Tuning an antibody Fv against a YcfA-like protein

The starting design is an antibody Fv, a pair of heavy and light variable domains, set against a YcfA-like protein from Actinomycetes. Its heavy chain lies mostly over the target's strands and loops, while its light chain meets a lysine-bearing helix.

Target: MGVNYPSMKSSDLLHILAHLGYIEDRRVGSHRRLKANGRPDLTFAFHDGQTVPPGLVRKILAKDVGLSEVEIREILK

Starting design: VH: QVQLQESGPGLVAPSQSLSITCTVSGFSLTSYDVNWVRQPPGKGLEWLGMIDTDGSASYNSALKSRLSISKDNSKSQVFLKMNSLHTDDTARYYCARESHLSLDYWGQGTTLTVSS VL: DIVLTQSPASLSASVGETVTITCRASGNIKDKLAWYQQKQGKSPQLLVYYADLLADGVPSRFSGSGSGTQYSLKINSLQPEDFGSYYCQHGYTDVSTFGGGTKLEIK

Backbone model:
């Protein structure tokens, strides 16, 4: 009944986050901080070539960003 | 096979400096952050610091004035330096690879004893 | 810095029991919480990351839960190989910290 979460490359997840308005904020230290107007700040620790497992894609989109299931289904189409 | 291996001096006198090397294989230091963690005998884990893929480091706030972390990507080595050693710095020192904001691979650790 | 307070500090249990270890953070860490197991004389091993995601190869009798400032590690049907020490760690800020640890002893 819920969203069917894929695994994806870290670059694909960053592209989704960029489409949502997230940009890297270098003022927050050595871990990557992403900010977007009207959305919660994110801590991002994925590097090029890494695969993000389905459970983590879910945690990031649904909990960290706070997207609804409808919004997530539209993004993952 | 991801591996990390620490090597250090074993025994050091108080007030001197510690240098420990973490040699990694099976992954690139341009792709993964590396953390340092220590454990005094019979006690818990204490985070010391980390170095990211770009070479920026973060440190335990209480130890920051005495710590330095650096790396050589081409040699697959990460370095921990700690100055002004006390007997309380006696511990097993670990390096560990960070993935997804957690430490998924650890070295075996190397023991440092600070004693006269 | 964010302080992690683990409880209990030590725990004795019998094989087959279910145990729960808690980790309280001094501030919201947004699920950026990992759990580690350390057996006597060995390096720590990752059990759980992002509060509730199992690391590869970890038995399903282990589970993580919680959010905000309150997190737990649950071990169902405790096995003899589960004795050792357990630590939580947060990765929410640039300065990470560990909890004080929980020593689990098998009766």

Numbering is sequential along each chain. Binder residues are marked heavy or light, and all others belong to the target. Every structure and outcome here is a model's prediction, untested by experiment.

At the center, heavy L101 rests on the target's H31, T43 and A45, and heavy E98 hydrogen-bonds to H31. Along the helix, light Y50 and light L53 cover L56. Charges pair up nearby: light D31 with K59 and K63, light D52 with K59, and light K32 with D64. Each step mutates the current lead, the best design so far, and is judged against it.

Step 1. Q: What does light Y49D do in the framework? A: It makes the design less likely to bind, by the model. The tyrosine only grazes P53 and L56, and the aspartate has no lasting contact with the target. So faint a contact hardly explains the loss, though the ring may support neighboring loops, or a charge may be unwelcome beside this nonpolar patch.

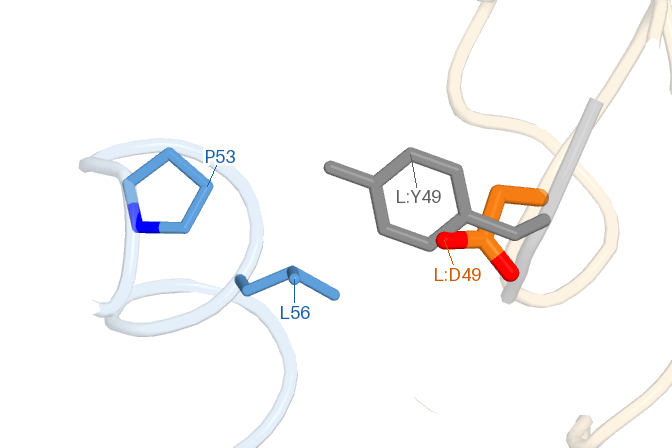
Light Y49D near target P53 and L56, with the old side chain in gray, the new one in orange and target residues in blue. Here and below, any dashes link polar atoms that lie close in one sampled model; some don't hold up in repeat predictions, and the text doesn't count them.

Step 2. Q: How about heavy D52N/light D94T, which removes an acid from each chain? A: The modelled chance of binding is about the same. In CDR-H2, the asparagine lies against G29, where the aspartate touches S30. In CDR-L3, the threonine gives up a hydrogen bond to the G29 backbone and leans on V28. These exchanges may balance out, and the starting design stays.

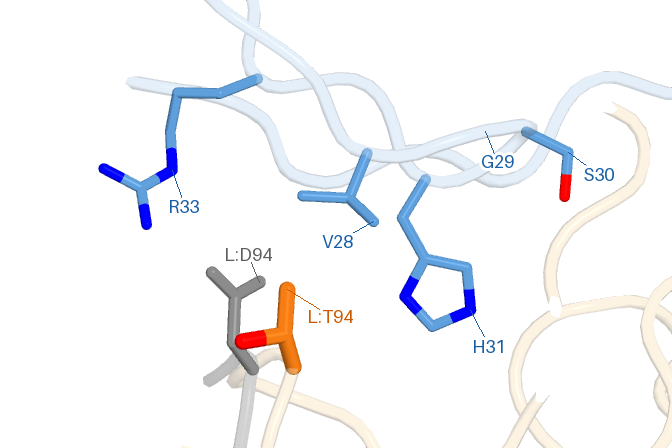
Light D94T beside the target stretch from V28 to H31, with R33.

Step 3. Q: Does heavy T53V, in CDR-H2, make a difference? A: By the model, binding is about as likely as before, so the mutation is not kept. Valine replaces threonine's hydroxyl with a methyl group, and either residue sits against H47. That contact seems to depend on shape more than polarity.

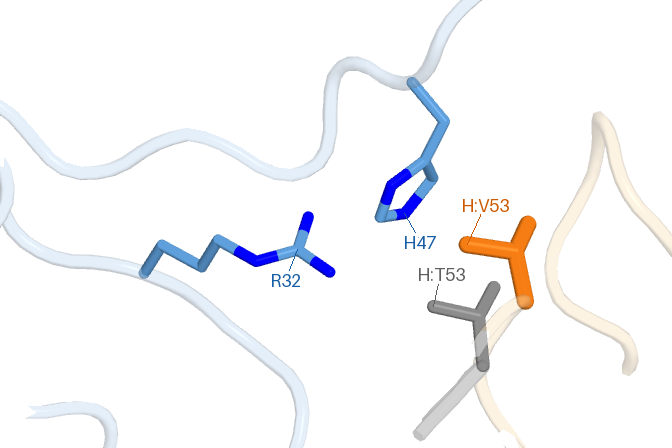
Heavy T53V with target R32 and H47.

Step 4. Q: What happens with heavy L101F, in CDR-H3? A: This design is more likely to bind, by the model, and becomes the current lead. Phenylalanine touches H31, T43 and A45 just as leucine does, but its broad, flat ring probably covers the strand surface more fully. Contacts also shift around H47, which leaves heavy D33 and heavy T53 for heavy Y32 and the backbone of heavy S31. Some of the benefit may come from that resettling.

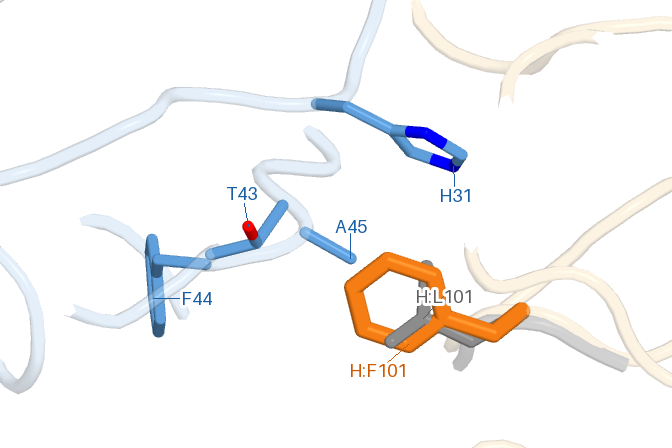
Heavy L101F with target H31, T43, F44 and A45.

Step 5. Q: And a larger ring next door, heavy H100W? A: The model sees little change in the likelihood of binding, and histidine stays. In the current lead, it touches H47, Q50 and L56, hydrogen-bonding to Q50 and, through its backbone, to H47. Tryptophan spreads across A45, Q50, V52 and L56 without those bonds, so added nonpolar contact may simply offset lost polar contact.

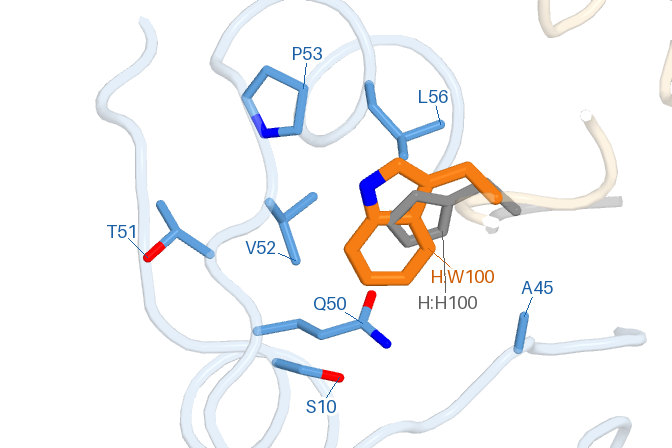
Heavy H100W among target residues including A45, Q50, V52 and L56.

Step 6. Q: What comes of heavy S99N/H100D in the same loop? A: Binding becomes less likely, by the model. Heavy N99 hydrogen-bonds to H47 in place of the serine's bond to Q50. Heavy D100 retains only the contact with L56, putting a charge against a greasy side chain. That is a plausible cost, but the effects of the two mutations cannot be separated.

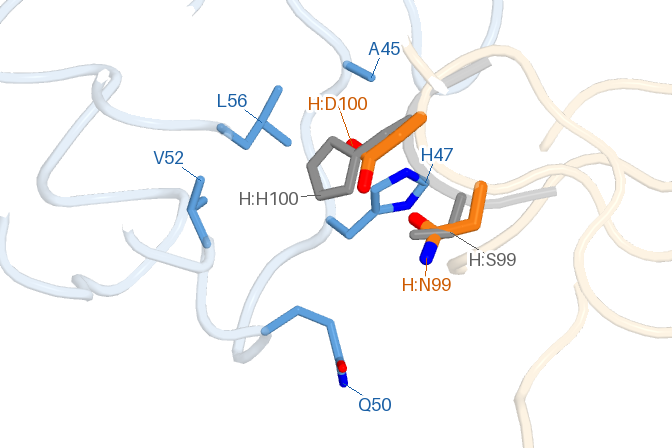
Heavy S99N/H100D with target A45, H47, Q50, V52 and L56.

Step 7. Q: How does heavy D33H fare in CDR-H1? A: The model rates it less likely to bind. Aspartate hydrogen-bonds to the side chain and backbone of S30, whereas histidine merely rests on S30 and reaches over to bond with H47. New hydrogen bonds appear elsewhere, but heavy S31 and heavy Y32 lose their hold on H47. The small acid appears better suited to the donors on the S30 loop.

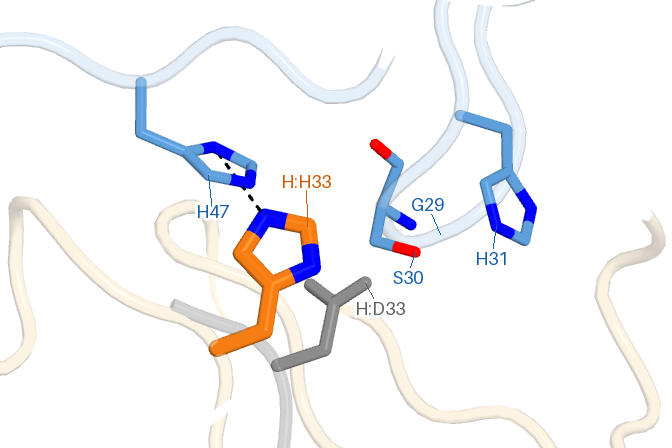
Heavy D33H with target G29, S30, H31 and H47.

Step 8. Q: What if light K32R swaps one positive residue for another in CDR-L1? A: The result is more likely to bind, by the model, and takes over as the current lead. Arginine preserves the salt bridge to D64 and adds a hydrogen bond to the T43 backbone. Its wide guanidinium group can donate in several directions, which probably helps it engage helix and strand together.

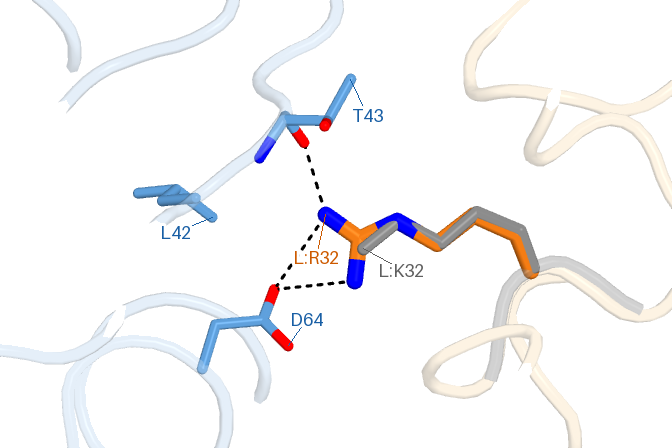
Light K32R with target L42, T43 and D64.

Step 9. Q: What follows from light Y50D, in CDR-L2? A: By the model, the design is far less likely to bind. Tyrosine lies over L56 and K59 and hydrogen-bonds to D64. Aspartate keeps the backbone hydrogen bond to K59 and forms a salt bridge with it, but gives up the rest, and heavy H100 loses contacts too. An extra charge pair apparently cannot replace a ring seated on the helix.

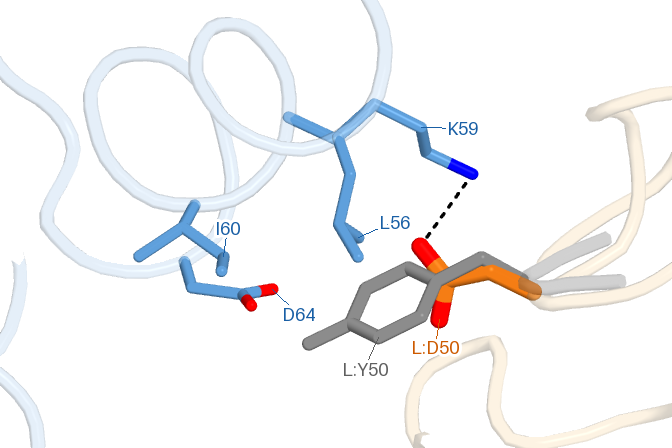
Light Y50D with target L56, K59, I60 and D64.

Step 10. Q: What is the effect of heavy Y32F, which removes a hydroxyl from CDR-H1? A: The predicted chance of binding holds roughly steady, and tyrosine remains. Phenylalanine still meets H47 and rests against Q50 instead of hydrogen-bonding to it. Heavy S99 and heavy H100 also let go of Q50, suggesting that hydrogen bonds to this glutamine contribute little.

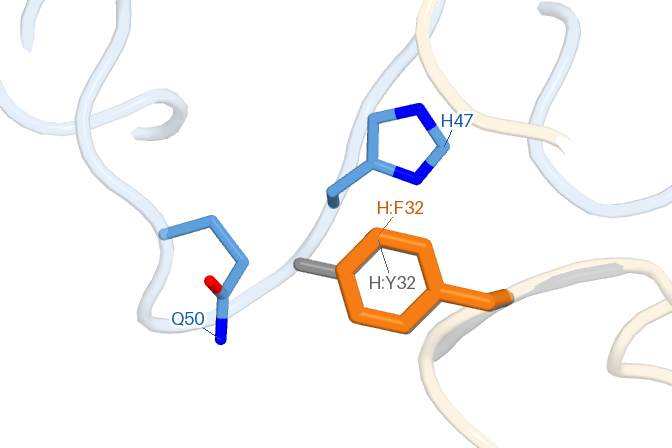
Heavy Y32F with target H47 and Q50.

Step 11. Q: Where does heavy D52G/light D31E take the design? A: It is more likely to bind, by the model, and both mutations enter the current lead. Heavy G52 only brushes G29, where the aspartate makes a hydrogen bond to the backbone, and heavy D33 now touches G29. Light E31 maintains the salt bridges to K59 and K63. Glycine may let the target's loop settle closer, though this step alone cannot assign the credit.

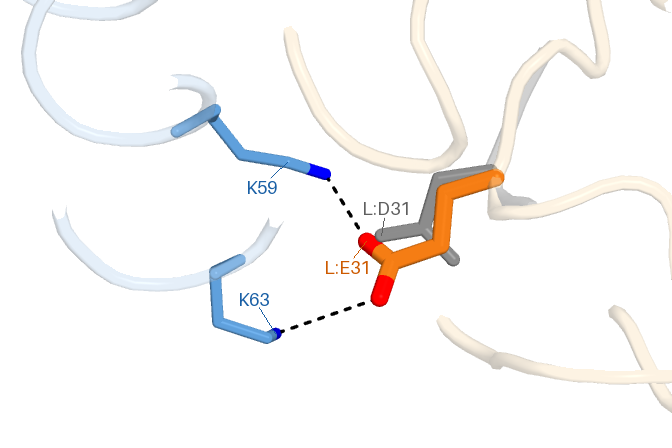
Light D31E with target K59 and K63.

Step 12. Q: What about heavy F101L/light R32F, which removes a ring from one chain and adds one to the other? A: The model finds this pair far less likely to bind. Heavy F101 by now spans H31, T43, F44 and A45, while leucine reaches only H31 and A45. Light F32 touches T43 but cannot supply arginine's hydrogen bond or its salt bridge to D64. Step 4 suggests that the leucine costs something, and losing the charge probably adds to it.

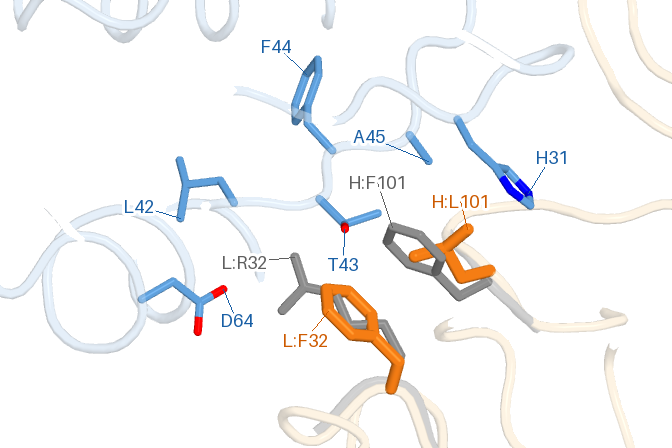
Heavy F101L/light R32F with target H31, L42 through A45, and D64.

Step 13. Q: How does the design respond to light K30G/L53G? A: Its modelled likelihood of binding falls steeply. Light K30, in CDR-L1, only skims D41 and D64, and glycine there still skims D64. Light L53, in CDR-L2, lies against G55, L56 and K59, all of which its replacement leaves. The missing leucine is the likelier cause, although the mutations are not tested separately and glycines could also loosen the loops.

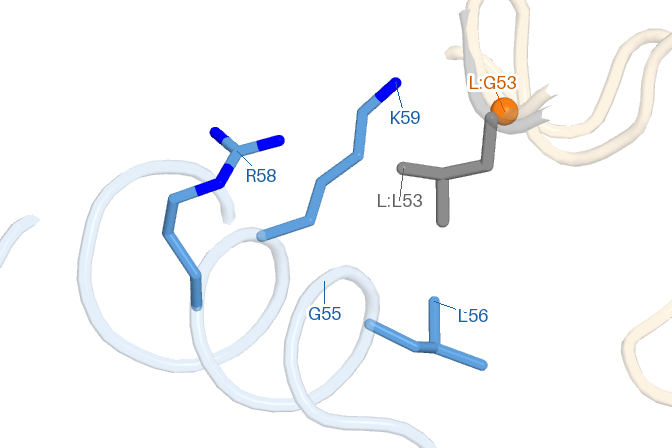
Light L53G with target G55, L56, R58 and K59.

Step 14. Q: What does light E31D, a return to the starting residue, show? A: The design is about equally likely to bind, by the model, so glutamate stays. Either acid pairs with K59 and K63, and aspartate also nestles against K63. Since undoing this half of step 11 changes little, heavy D52G probably accounts for that gain.

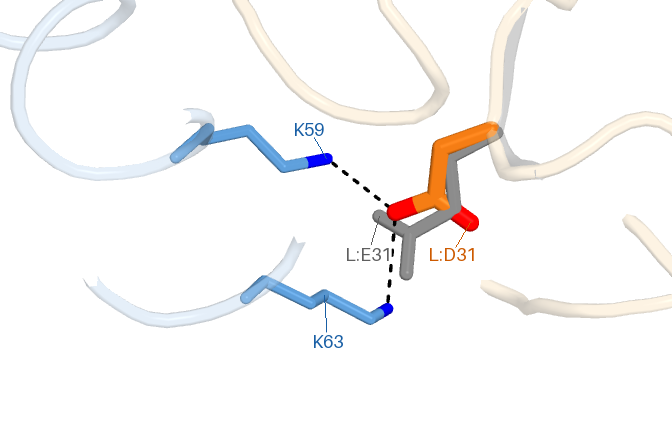
Light E31D with target K59 and K63.

Step 15. Q: And if light E31G removes that side chain altogether? A: The model's verdict on binding is essentially unchanged, as is the current lead. The salt bridges to K59 and K63 vanish, and glycine makes no stable contact in their place. The contacts do not explain this tolerance, but exposed charge pairs often gain little over the same charges surrounded by water.

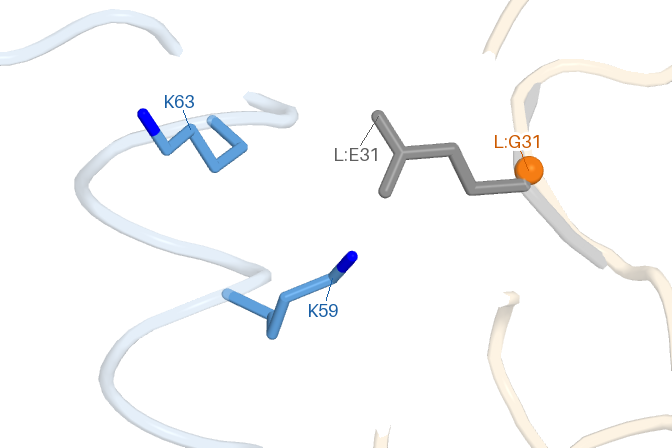
Light E31G with target K59 and K63.

Step 16. Q: What results from heavy H100A/light R32K? A: Binding is neither clearly more nor less likely, by the model, and the pair is not adopted. Alanine keeps its backbone hydrogen bond to H47 but loses histidine's packing against H47 and L56. Lysine holds D64 but drops the bond to T43. Given step 8, a loss would be expected. Alanine may compensate, or arginine may matter less in this background; the contacts do not settle it.

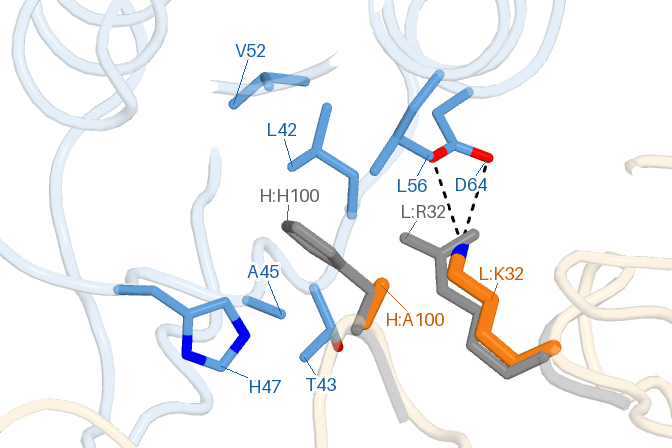
Heavy H100A/light R32K with target residues including T43, H47, L56 and D64.

The best design overall comes from step 11 and carries heavy D52G/L101F and light D31E/K32R. By the model, it is far more likely to bind than the starting design, and its interface is predicted with confidence.

Final design: VH: QVQLQESGPGLVAPSQSLSITCTVSGFSLTSYDVNWVRQPPGKGLEWLGMIGTDGSASYNSALKSRLSISKDNSKSQVFLKMNSLHTDDTARYYCARESHFSLDYWGQGTTLTVSS VL: DIVLTQSPASLSASVGETVTITCRASGNIKERLAWYQQKQGKSPQLLVYYADLLADGVPSRFSGSGSGTQYSLKINSLQPEDFGSYYCQHGYTDVSTFGGGTKLEIK

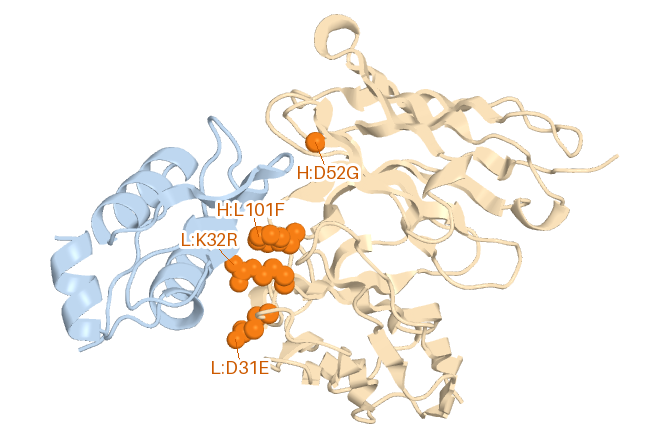
The final complex, with the target in pale blue, the binder in pale orange and the side chains that differ from the start as orange spheres.

So what does this target want? The predictions favor nonpolar cover in two places: an aromatic ring, heavy F101, on the strand surface formed by H31 and T43 through A45, and light Y50 with light L53 on the helix around L56 and K59. Between them, they favor a positive residue at light position 32 to meet D64, with arginine also reaching the T43 backbone.

At the G29 and S30 loop, the model prefers the small hydrogen-bonding acid heavy D33 and, apparently, glycine at heavy position 52. There is more freedom at light position 31, whose salt bridges seem dispensable, and in the hydroxyls of heavy Y32 and heavy T53. Heavy position 100 accepts tryptophan and, in a paired mutation, alanine.

The predictions argue against trading light Y49 or light Y50 for aspartate, placing histidine at heavy position 33, or introducing heavy S99N/H100D. They also disfavor combinations that strip away light L53, or the ring of heavy F101 along with the charge of light R32. Even beside a positively charged helix, they favor keeping a well-seated ring over adding another acid.